Interviewer: The target is an XRE family transcriptional regulator from the Microgenomates group: MDKKEWEVQAKKFGRKLAMLRTERKVTQEDLSWGMQVDRTYISLLERGLRNPTLKRLWQISKVLKVPLTELVKF

The starting antibody Fv, with heavy and light chains each numbered sequentially, is: VH: QVQLVQSGAEVKKPGSSVKVSCKASGYTFTSYFTHWVRQAPGQGLEWIGVILARILVAAYNQKFKGRATITADKSTSTAYMELSSLRSEDTAVYYCARINRAGGEYTNLLDVWGQGTLVTVSS VL: QIQLTQSPSSLSASVGDRVTITCSASSSVEYIYWYQQKPGKAPKAWIYKTSNLASGVPSRFSGSGSGTDYTLTISSLQPEDFATYYCQQNENQTTTFGGGTKVEIK

Computed backbone of the complex, before any changes:
């Protein structure tokens, strides 16, 4: 997978995350507290500028109460 | 009037659990983070964890993971902190406190504190 | 987890003295917050975002610093300033407090 192809997928994931988060009326800062990550991490992730680990995906699924399988359908 | 009112003092035996309540009034409880902090006699302040009642999400100081459980009841505007497997070193005053949100921005200032709940753990 | 080291742990000073309390972080932090606590009472918010006074805090108090080194200064100590002062940080959504500095009036 070349760098440009991954950038497209990272942005698609970022948009999916923003949608799931806002549907649940969770701010980026709320999510950062629930995950205990820096307050800018969620913003960067939603813009496709971070590659989350499996652990980070699991944390997101727990905070948003979304199955991990649904989170990764982007 | 913004205030946090905590449950009364408790005396517990080692190995038992305690659940301290913190009732909020005068503000929209679900819009603010509620923190729990303790202070052992003659000692400094120690952060236990936090909850956002709107989505019922809690985060913890690693030291207390596995023993502390922070919950909230939206309908009564009340936060709870439960500490299990109590030891004598858990003897402390337990505080709840609200985070300040000036202009919709989190400032991370604990601007309103409960009166404190003394928990004494002795055999 | 970032450790905050306050110094001194206690001090005695006379009314009118300039008092300086330090808070040193084990790694860089964006902001430090300060609390005043009198015996038998809950802490009170005192200084937020390093240098801003909370509501009702007298102008003789000031805060400054950046990176790892922060201070709280009382320009002219008053009898009502007898208390313990705590610094706090919350980088990466994890809160820690300094060990406190007890200020005693001679």
């Amino acid at each position: 997978m070349d760098k440009k192809e991954w950038e497209v997928q990272a942005k698609k994931f970022g948009r999916k995350l923003a949608m799931l988060r806002t549907e649940r009326k969770v701010t980026q800062e709320d999510l950062s507290w629930g995950m205990q990550v820096d307050r800018t991490y969620i913003s960067l992730l939603e813009r496709g500028l971070r590659n989350p680990t499996l652990k980070r995906l699991w944390q997101i699924s727990k905070v948003l109460k979304v199955p991990l399988t649904e989170l990764v359908k982007f | 009037q913004v205030q946090l009112v905590q449950s009364g003092a408790e005396v517990k035996k080692p190995g038992s659990s305690v659940k301290v309540s913190c009732k909020a009034s005068g503000y929209t409880f679900t819009s603010y983070f509620t923190h729990w902090v303790r202070q052992a006699p003659g000692q400094g302040l120690e952060w236990i964890g936090v909850i956002l009642a709107r989505i019922l999400v809690a985060a913890y100081n690693q030291k207390f993971k596995g023993r502390a459980t922070i919950t909230a009841d939206k309908s009564t505007s009340t936060a709870y902190m439960e500490l299990s497997s109590l030891r004598s070193e858990d003897t402390a005053v337990y505080y709840c406190a609200r985070i300040n949100r000036a202009g919709g921005e989190y400032t991370n200032l604990l601007d309103v504190w409960g009166q404190g709940t003394l928990v004494t753990v002795s055999s | 987890q970032i450790q905050l080291t306050q110094s001194p742990s206690s001090l005695s000073a006379s009314v009118g003295d300039r008092v300086t309390i330090t808070c040193s972080a084990s790694s860089s932090v964006e902001y430090i917050y300060w609390y005043q606590q009198k015996p038998g009472k809950a802490p009170k918010a005192w200084i937020y975002k390093t240098s801003n006074l909370a509501s009702g805090v007298p102008s003789r108090f000031s805060g400054s610093g950046s990176g790892t080194d922060y201070t709280l200064t009382i320009s002219s100590l008053q009898p009502e300033d007898f208390a313990t002062y705590y610094c706090q940080q919350n980088e990466n959504q994890t809160t820690t407090f300094g060990g406190g500095t007890k200020v005693e009036i001679k």

Designer: All structures and binding effects here are inferred by computation, not measured.

Interviewer: Does the heavy Val50Ile variant show enhanced affinity over the starting sequence?

Designer: No, predicted affinity is comparable. Valine in this CDR-H2 position rests against target Trp33, and isoleucine does the same, with no apparent benefit from its extra carbon. The start remains the parent sequence, which only a better variant replaces.

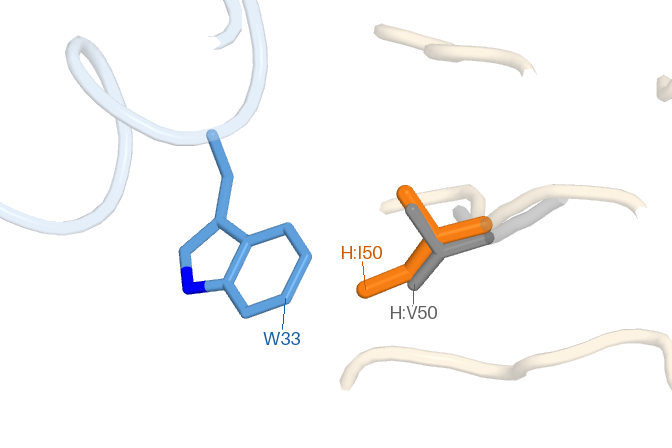
Heavy Val50Ile beside target Trp33, with the old side chain gray, the new one orange and the target residue blue. Throughout, dashed lines are the polar contacts of just the one model drawn; some don't hold up in repeat predictions, and the text doesn't count them.

Interviewer: Does light Thr94Ile make the association less stable?

Designer: No, modelled stability is about the same. Polar threonine and hydrophobic isoleucine both merely graze target Gln36 from CDR-L3, so threonine stays.

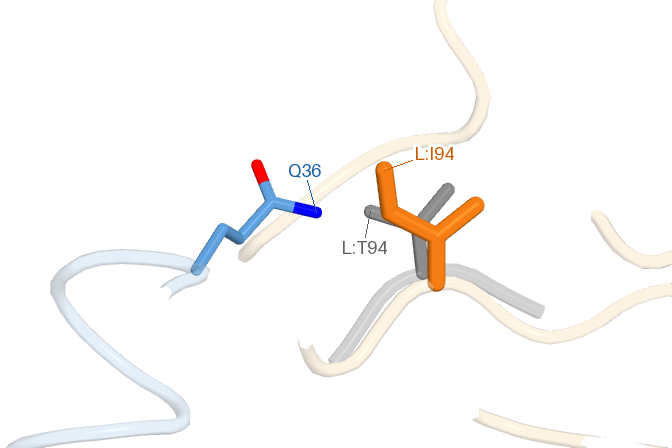
Light Thr94Ile with target Gln36.

Interviewer: Would heavy Tyr106Phe disrupt binding?

Designer: Yes, binding is predicted to suffer. The mutation removes a hydroxyl from CDR-H3, and the variant cannot be placed reliably on the target. The tyrosine has no consistent target contact, so the contacts don't explain the loss.

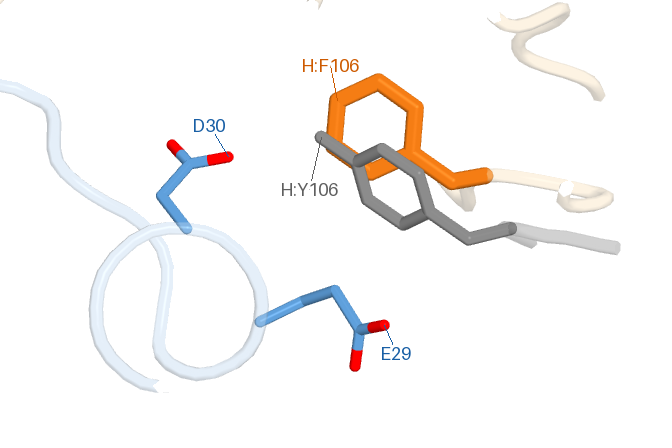
Heavy Tyr106Phe with target Glu29 and Asp30.

Interviewer: Would heavy Ile55Gln and Val57Phe with light Gln93Trp bind better or worse than the parent sequence?

Designer: Worse, by prediction. Heavy Ile55 and Val57 lie against target Val26 and Val63, while light Gln93 hydrogen-bonds to target Ser32 and Trp33. The variant has no dependable binding geometry. Lost hydrophobic contact or crowding by the new rings could be responsible, but the effects aren't separated.

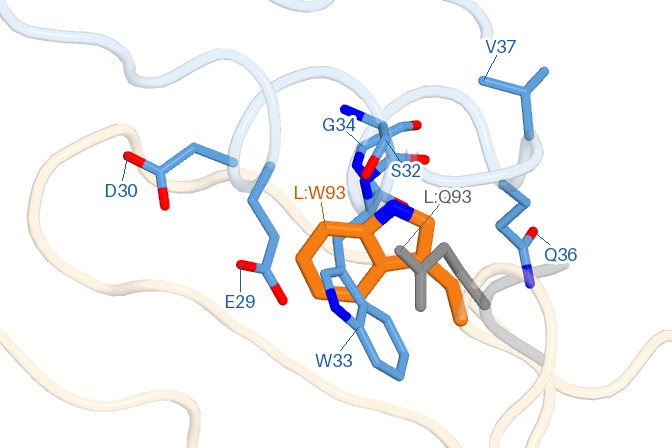
Light Gln93Trp overlaid on the parent pose, near target Ser32, Trp33 and Gln36.

Interviewer: Does heavy Val57Phe alone enhance affinity?

Designer: No, computed affinity is comparable. The ring keeps contact with target Val63 and reaches Gly34, but the heavy Tyr60 backbone loses its hydrogen bond to target Gln36. These may offset each other. Phenylalanine isn't kept, though by itself it doesn't account for the previous loss.

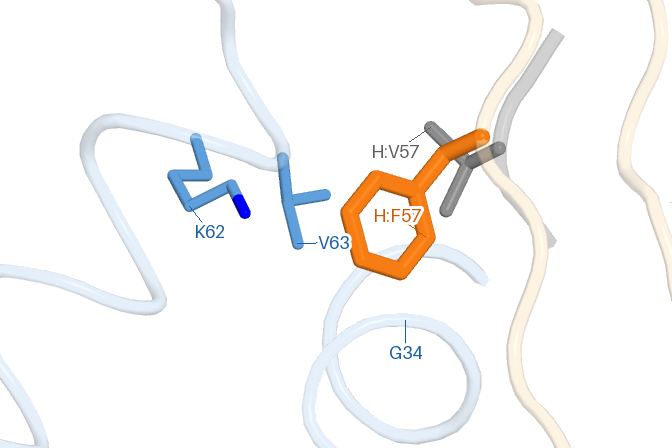
Heavy Val57Phe with target Gly34, Lys62 and Val63.

Interviewer: Does light Asn92Val destabilize the association?

Designer: Yes, the modelled association becomes less stable. The asparagine in CDR-L3 brushes target Gln36, Val37 and Asp38; with valine, the antibody's placement is uncertain. A branched hydrophobic residue may suit this partly polar patch, or the loop's shape, less well.

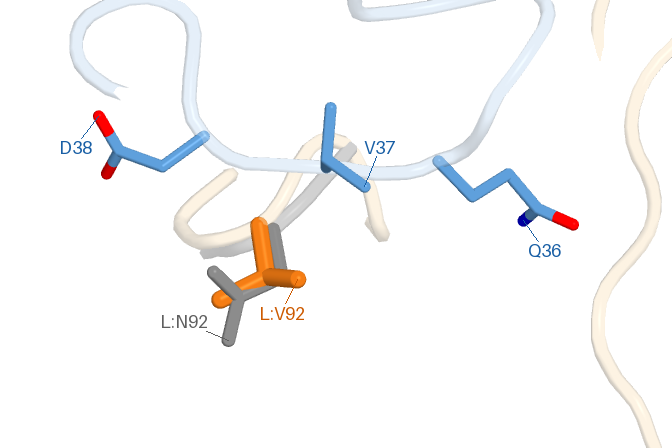
Light Asn92Val with target Gln36, Val37 and Asp38.

Interviewer: Would heavy Ile55Trp, Leu56Tyr and Ala59Phe together disrupt binding?

Designer: Yes, weaker binding is expected. In the parent sequence, heavy Ile55 meets target Val26, heavy Leu56 skims target Lys65, and heavy Ala59 sits against target Gln36. No convincing arrangement emerges for the variant. So much aromatic bulk may overfill the space around CDR-H2.

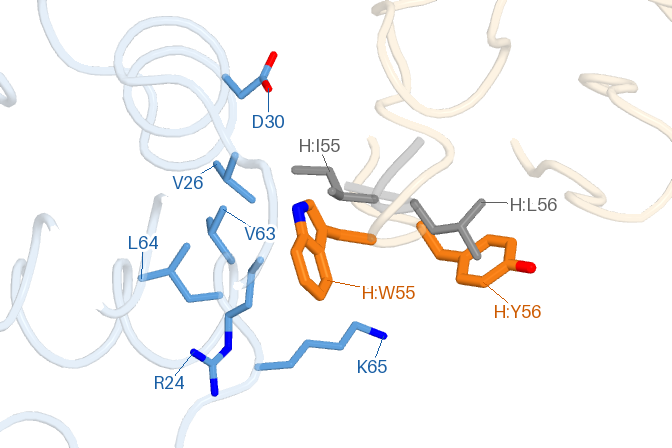
Heavy Ile55Trp and Leu56Tyr near target Val26, Asp30, Val63 and Lys65.

Interviewer: Would heavy Leu56Asp with light Glu91Lys bind better or worse?

Designer: Far better in the predictions, and this becomes the parent sequence. Light Glu91 puts a negative charge near target Asp38. Lysine makes no lasting contact, suggesting relief of repulsion. Heavy Asp56, like leucine, only grazes target Lys65, though their opposite charges could help. Elsewhere, heavy Trp47 gains contact with target Trp33, while light Gln93 loses its hydrogen bond to it. The credit belongs to the pair.

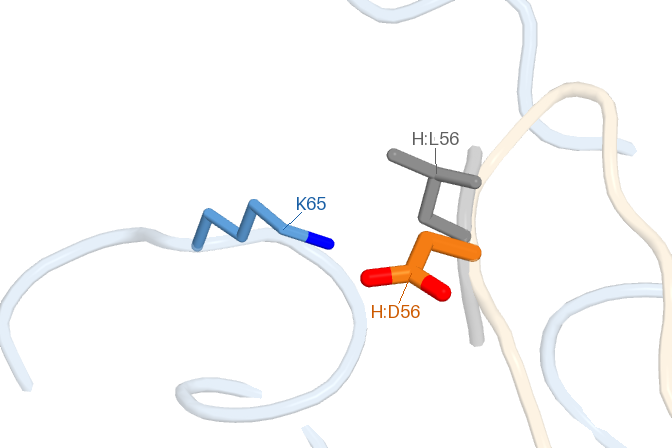
Heavy Leu56Asp with target Lys65.

Interviewer: Does combining heavy Phe33Leu and Val57Ile with light Asn92Asp enhance affinity?

Designer: No, predicted affinity is comparable, so none is kept. Heavy Leu33 retains the CDR-H1 contact with target Trp33, heavy Ile57 presses against target Trp33, Gly34 and Val63, and light Asp92 just reaches that tryptophan. The antibody shifts, however: heavy Leu52 and Ile55 gain contact with target Trp33 as heavy His35 and Trp47 lose it. Packing seems simply redistributed.

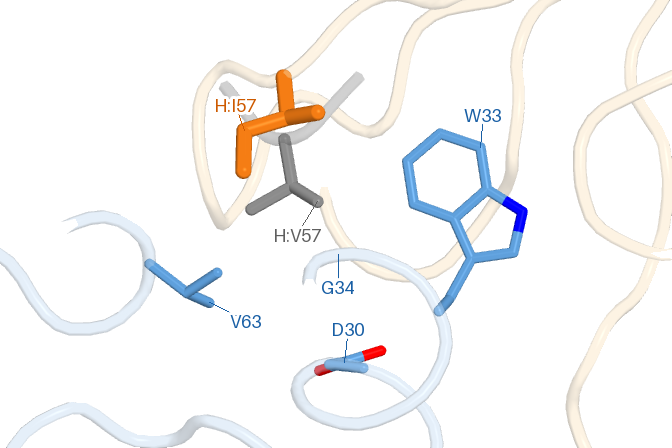
Heavy Val57Ile with target Asp30, Trp33, Gly34 and Val63.

Interviewer: Does heavy Arg54Pro with light Gln93Arg and Thr95Ala make the association less stable?

Designer: No, it is predicted to become more stable, and all three enter the parent sequence. Light Arg93 preserves glutamine's contacts and adds salt bridges to target Glu29 and Asp38. Heavy Pro54 gives up a salt bridge to target Asp30 and a hydrogen bond to the target Lys25 backbone, while light Ala95 loses a faint touch on target Trp33. Heavy Phe33 and Leu52 gain packing, so either charge pairing or better-seated loops could contribute.

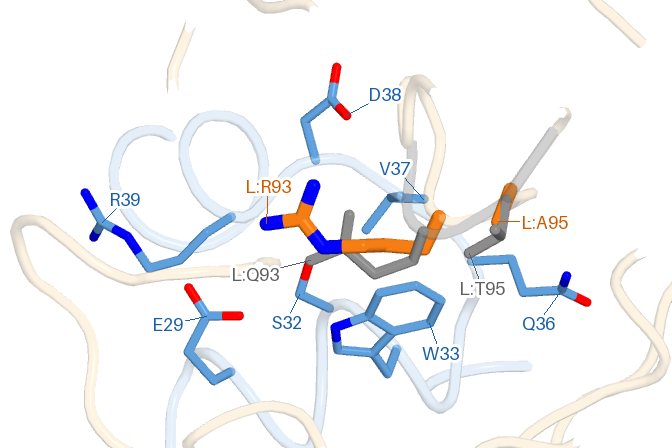
Light Gln93Arg and Thr95Ala near target Glu29, Ser32, Trp33, Gln36 and Asp38.

Interviewer: Would light Lys91Glu, Arg93Gln and Thr94Ile disrupt binding?

Designer: Yes, computed binding is far worse. Light Glu91 again faces the like charge of target Asp38, the arginine's salt bridges disappear, and isoleucine cannot make the hydrogen bond that light Thr94 now offers target Gln36. Neighboring contacts with target Trp33 and Asp38 go too. A more negative CDR-L3 plausibly fits this acidic patch poorly.

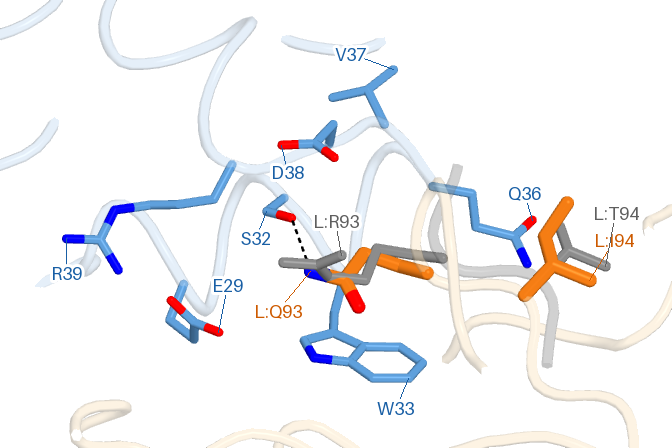
Light Arg93Gln and Thr94Ile near target Glu29, Trp33, Gln36 and Asp38.

Interviewer: Would light Arg93Gln alone bind better or worse?

Designer: Neither; predicted binding is about the same. Glutamine loses the salt bridges but retains the hydrogen bonds to target Ser32 and Gln36 and the packing around target Trp33. Arginine stays, yet its charge alone seems to explain neither the earlier gain nor that steep loss.

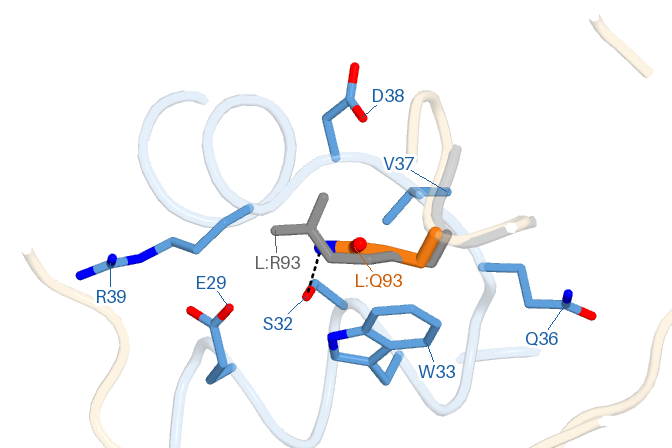
Light Arg93Gln near target Glu29, Ser32, Trp33, Gln36 and Asp38.

Interviewer: Does heavy Leu52Ile show enhanced affinity over the parent sequence?

Designer: Yes, predicted affinity is enhanced, and the mutation is carried forward. Both side chains lie against target Asp30 and Trp33. Branching closer to the backbone might improve the CDR-H2 fit, but the contacts don't show why it wins: heavy Ile55 actually loses packing on target Asp30, and heavy Arg101 a hydrogen bond to the target Lys25 backbone.

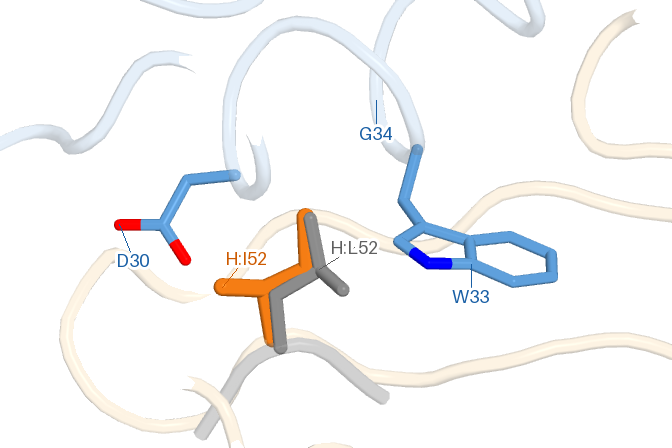
Heavy Leu52Ile with target Asp30, Trp33 and Gly34.

Interviewer: Does light Thr94Ile make the association less stable in this parent sequence?

Designer: No, modelled stability hardly changes. Threonine's hydrogen bond to target Gln36 gives way to a glancing contact, so it appears dispensable, although threonine stays. With light Arg93Gln also tolerated, Lys91Glu is the likeliest cause of their combined loss, but it isn't tested alone.

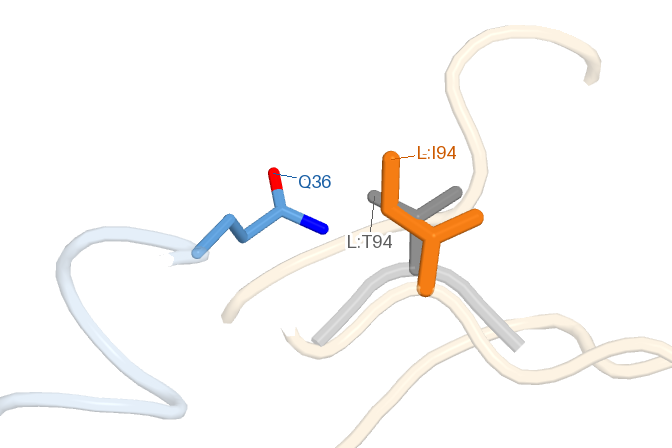
Light Thr94Ile beside target Gln36.

Interviewer: Would heavy Ala59Tyr with heavy Arg101Lys disrupt binding?

Designer: Yes, severe disruption is predicted. Heavy Ala59 fits against target Gln36, and heavy Arg101 in CDR-H3 forms a salt bridge with target Asp30. The variant has no trustworthy bound structure. Tyrosine may be too large, or lysine may lack arginine's reach and bonding geometry despite keeping its charge.

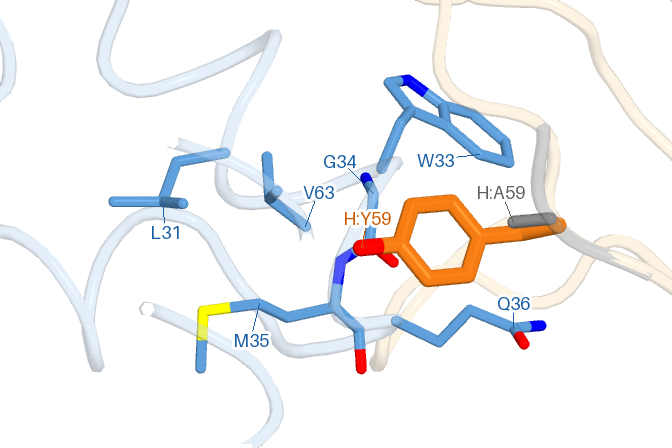
Heavy Ala59Tyr overlaid on the parent pose, near target Trp33, Gly34, Met35 and Gln36.

Interviewer: Which variant is best overall?

Designer: The one carrying heavy Leu52Ile, Arg54Pro and Leu56Asp with light Glu91Lys, Gln93Arg and Thr95Ala. It has a confidently modelled interface and is predicted to bind far better than the start: VH: QVQLVQSGAEVKKPGSSVKVSCKASGYTFTSYFTHWVRQAPGQGLEWIGVIIAPIDVAAYNQKFKGRATITADKSTSTAYMELSSLRSEDTAVYYCARINRAGGEYTNLLDVWGQGTLVTVSS VL: QIQLTQSPSSLSASVGDRVTITCSASSSVEYIYWYQQKPGKAPKAWIYKTSNLASGVPSRFSGSGSGTDYTLTISSLQPEDFATYYCQQNKNRTATFGGGTKVEIK

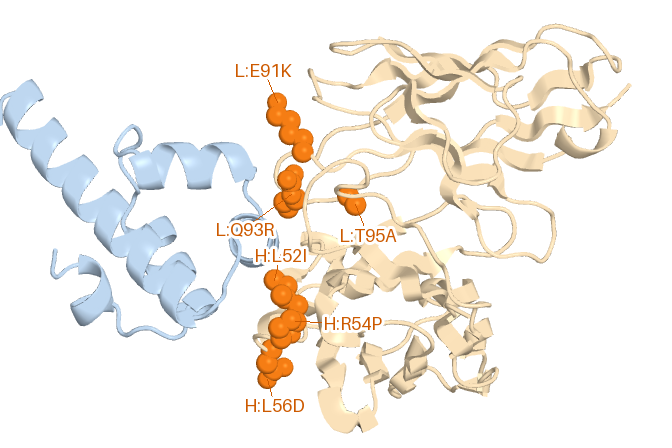
The final complex, with the target pale blue, the antibody pale orange and side chains that differ from the start as orange spheres.

Interviewer: What does this target want from a binder?

Designer: The predictions favor surrounding target Trp33 with rings and compact hydrophobic side chains: heavy Phe33, His35, Trp47 and Ile52. Hydrophobic heavy Ile55 and Val57 cover target Val26 and Val63. Small heavy Ala59 sits against target Gln36, and light 93 suits a long polar side chain, arginine or glutamine, that both packs and hydrogen-bonds.

They also favor respecting the target's acidic surface, with heavy Arg101 pairing with target Asp30 and lysine rather than glutamate at light 91, near target Asp38. They disfavor light Asn92Val, heavy Tyr106Phe, and the combinations that replace heavy Ile55 or put an aromatic ring at heavy 59, although those combinations leave individual blame uncertain.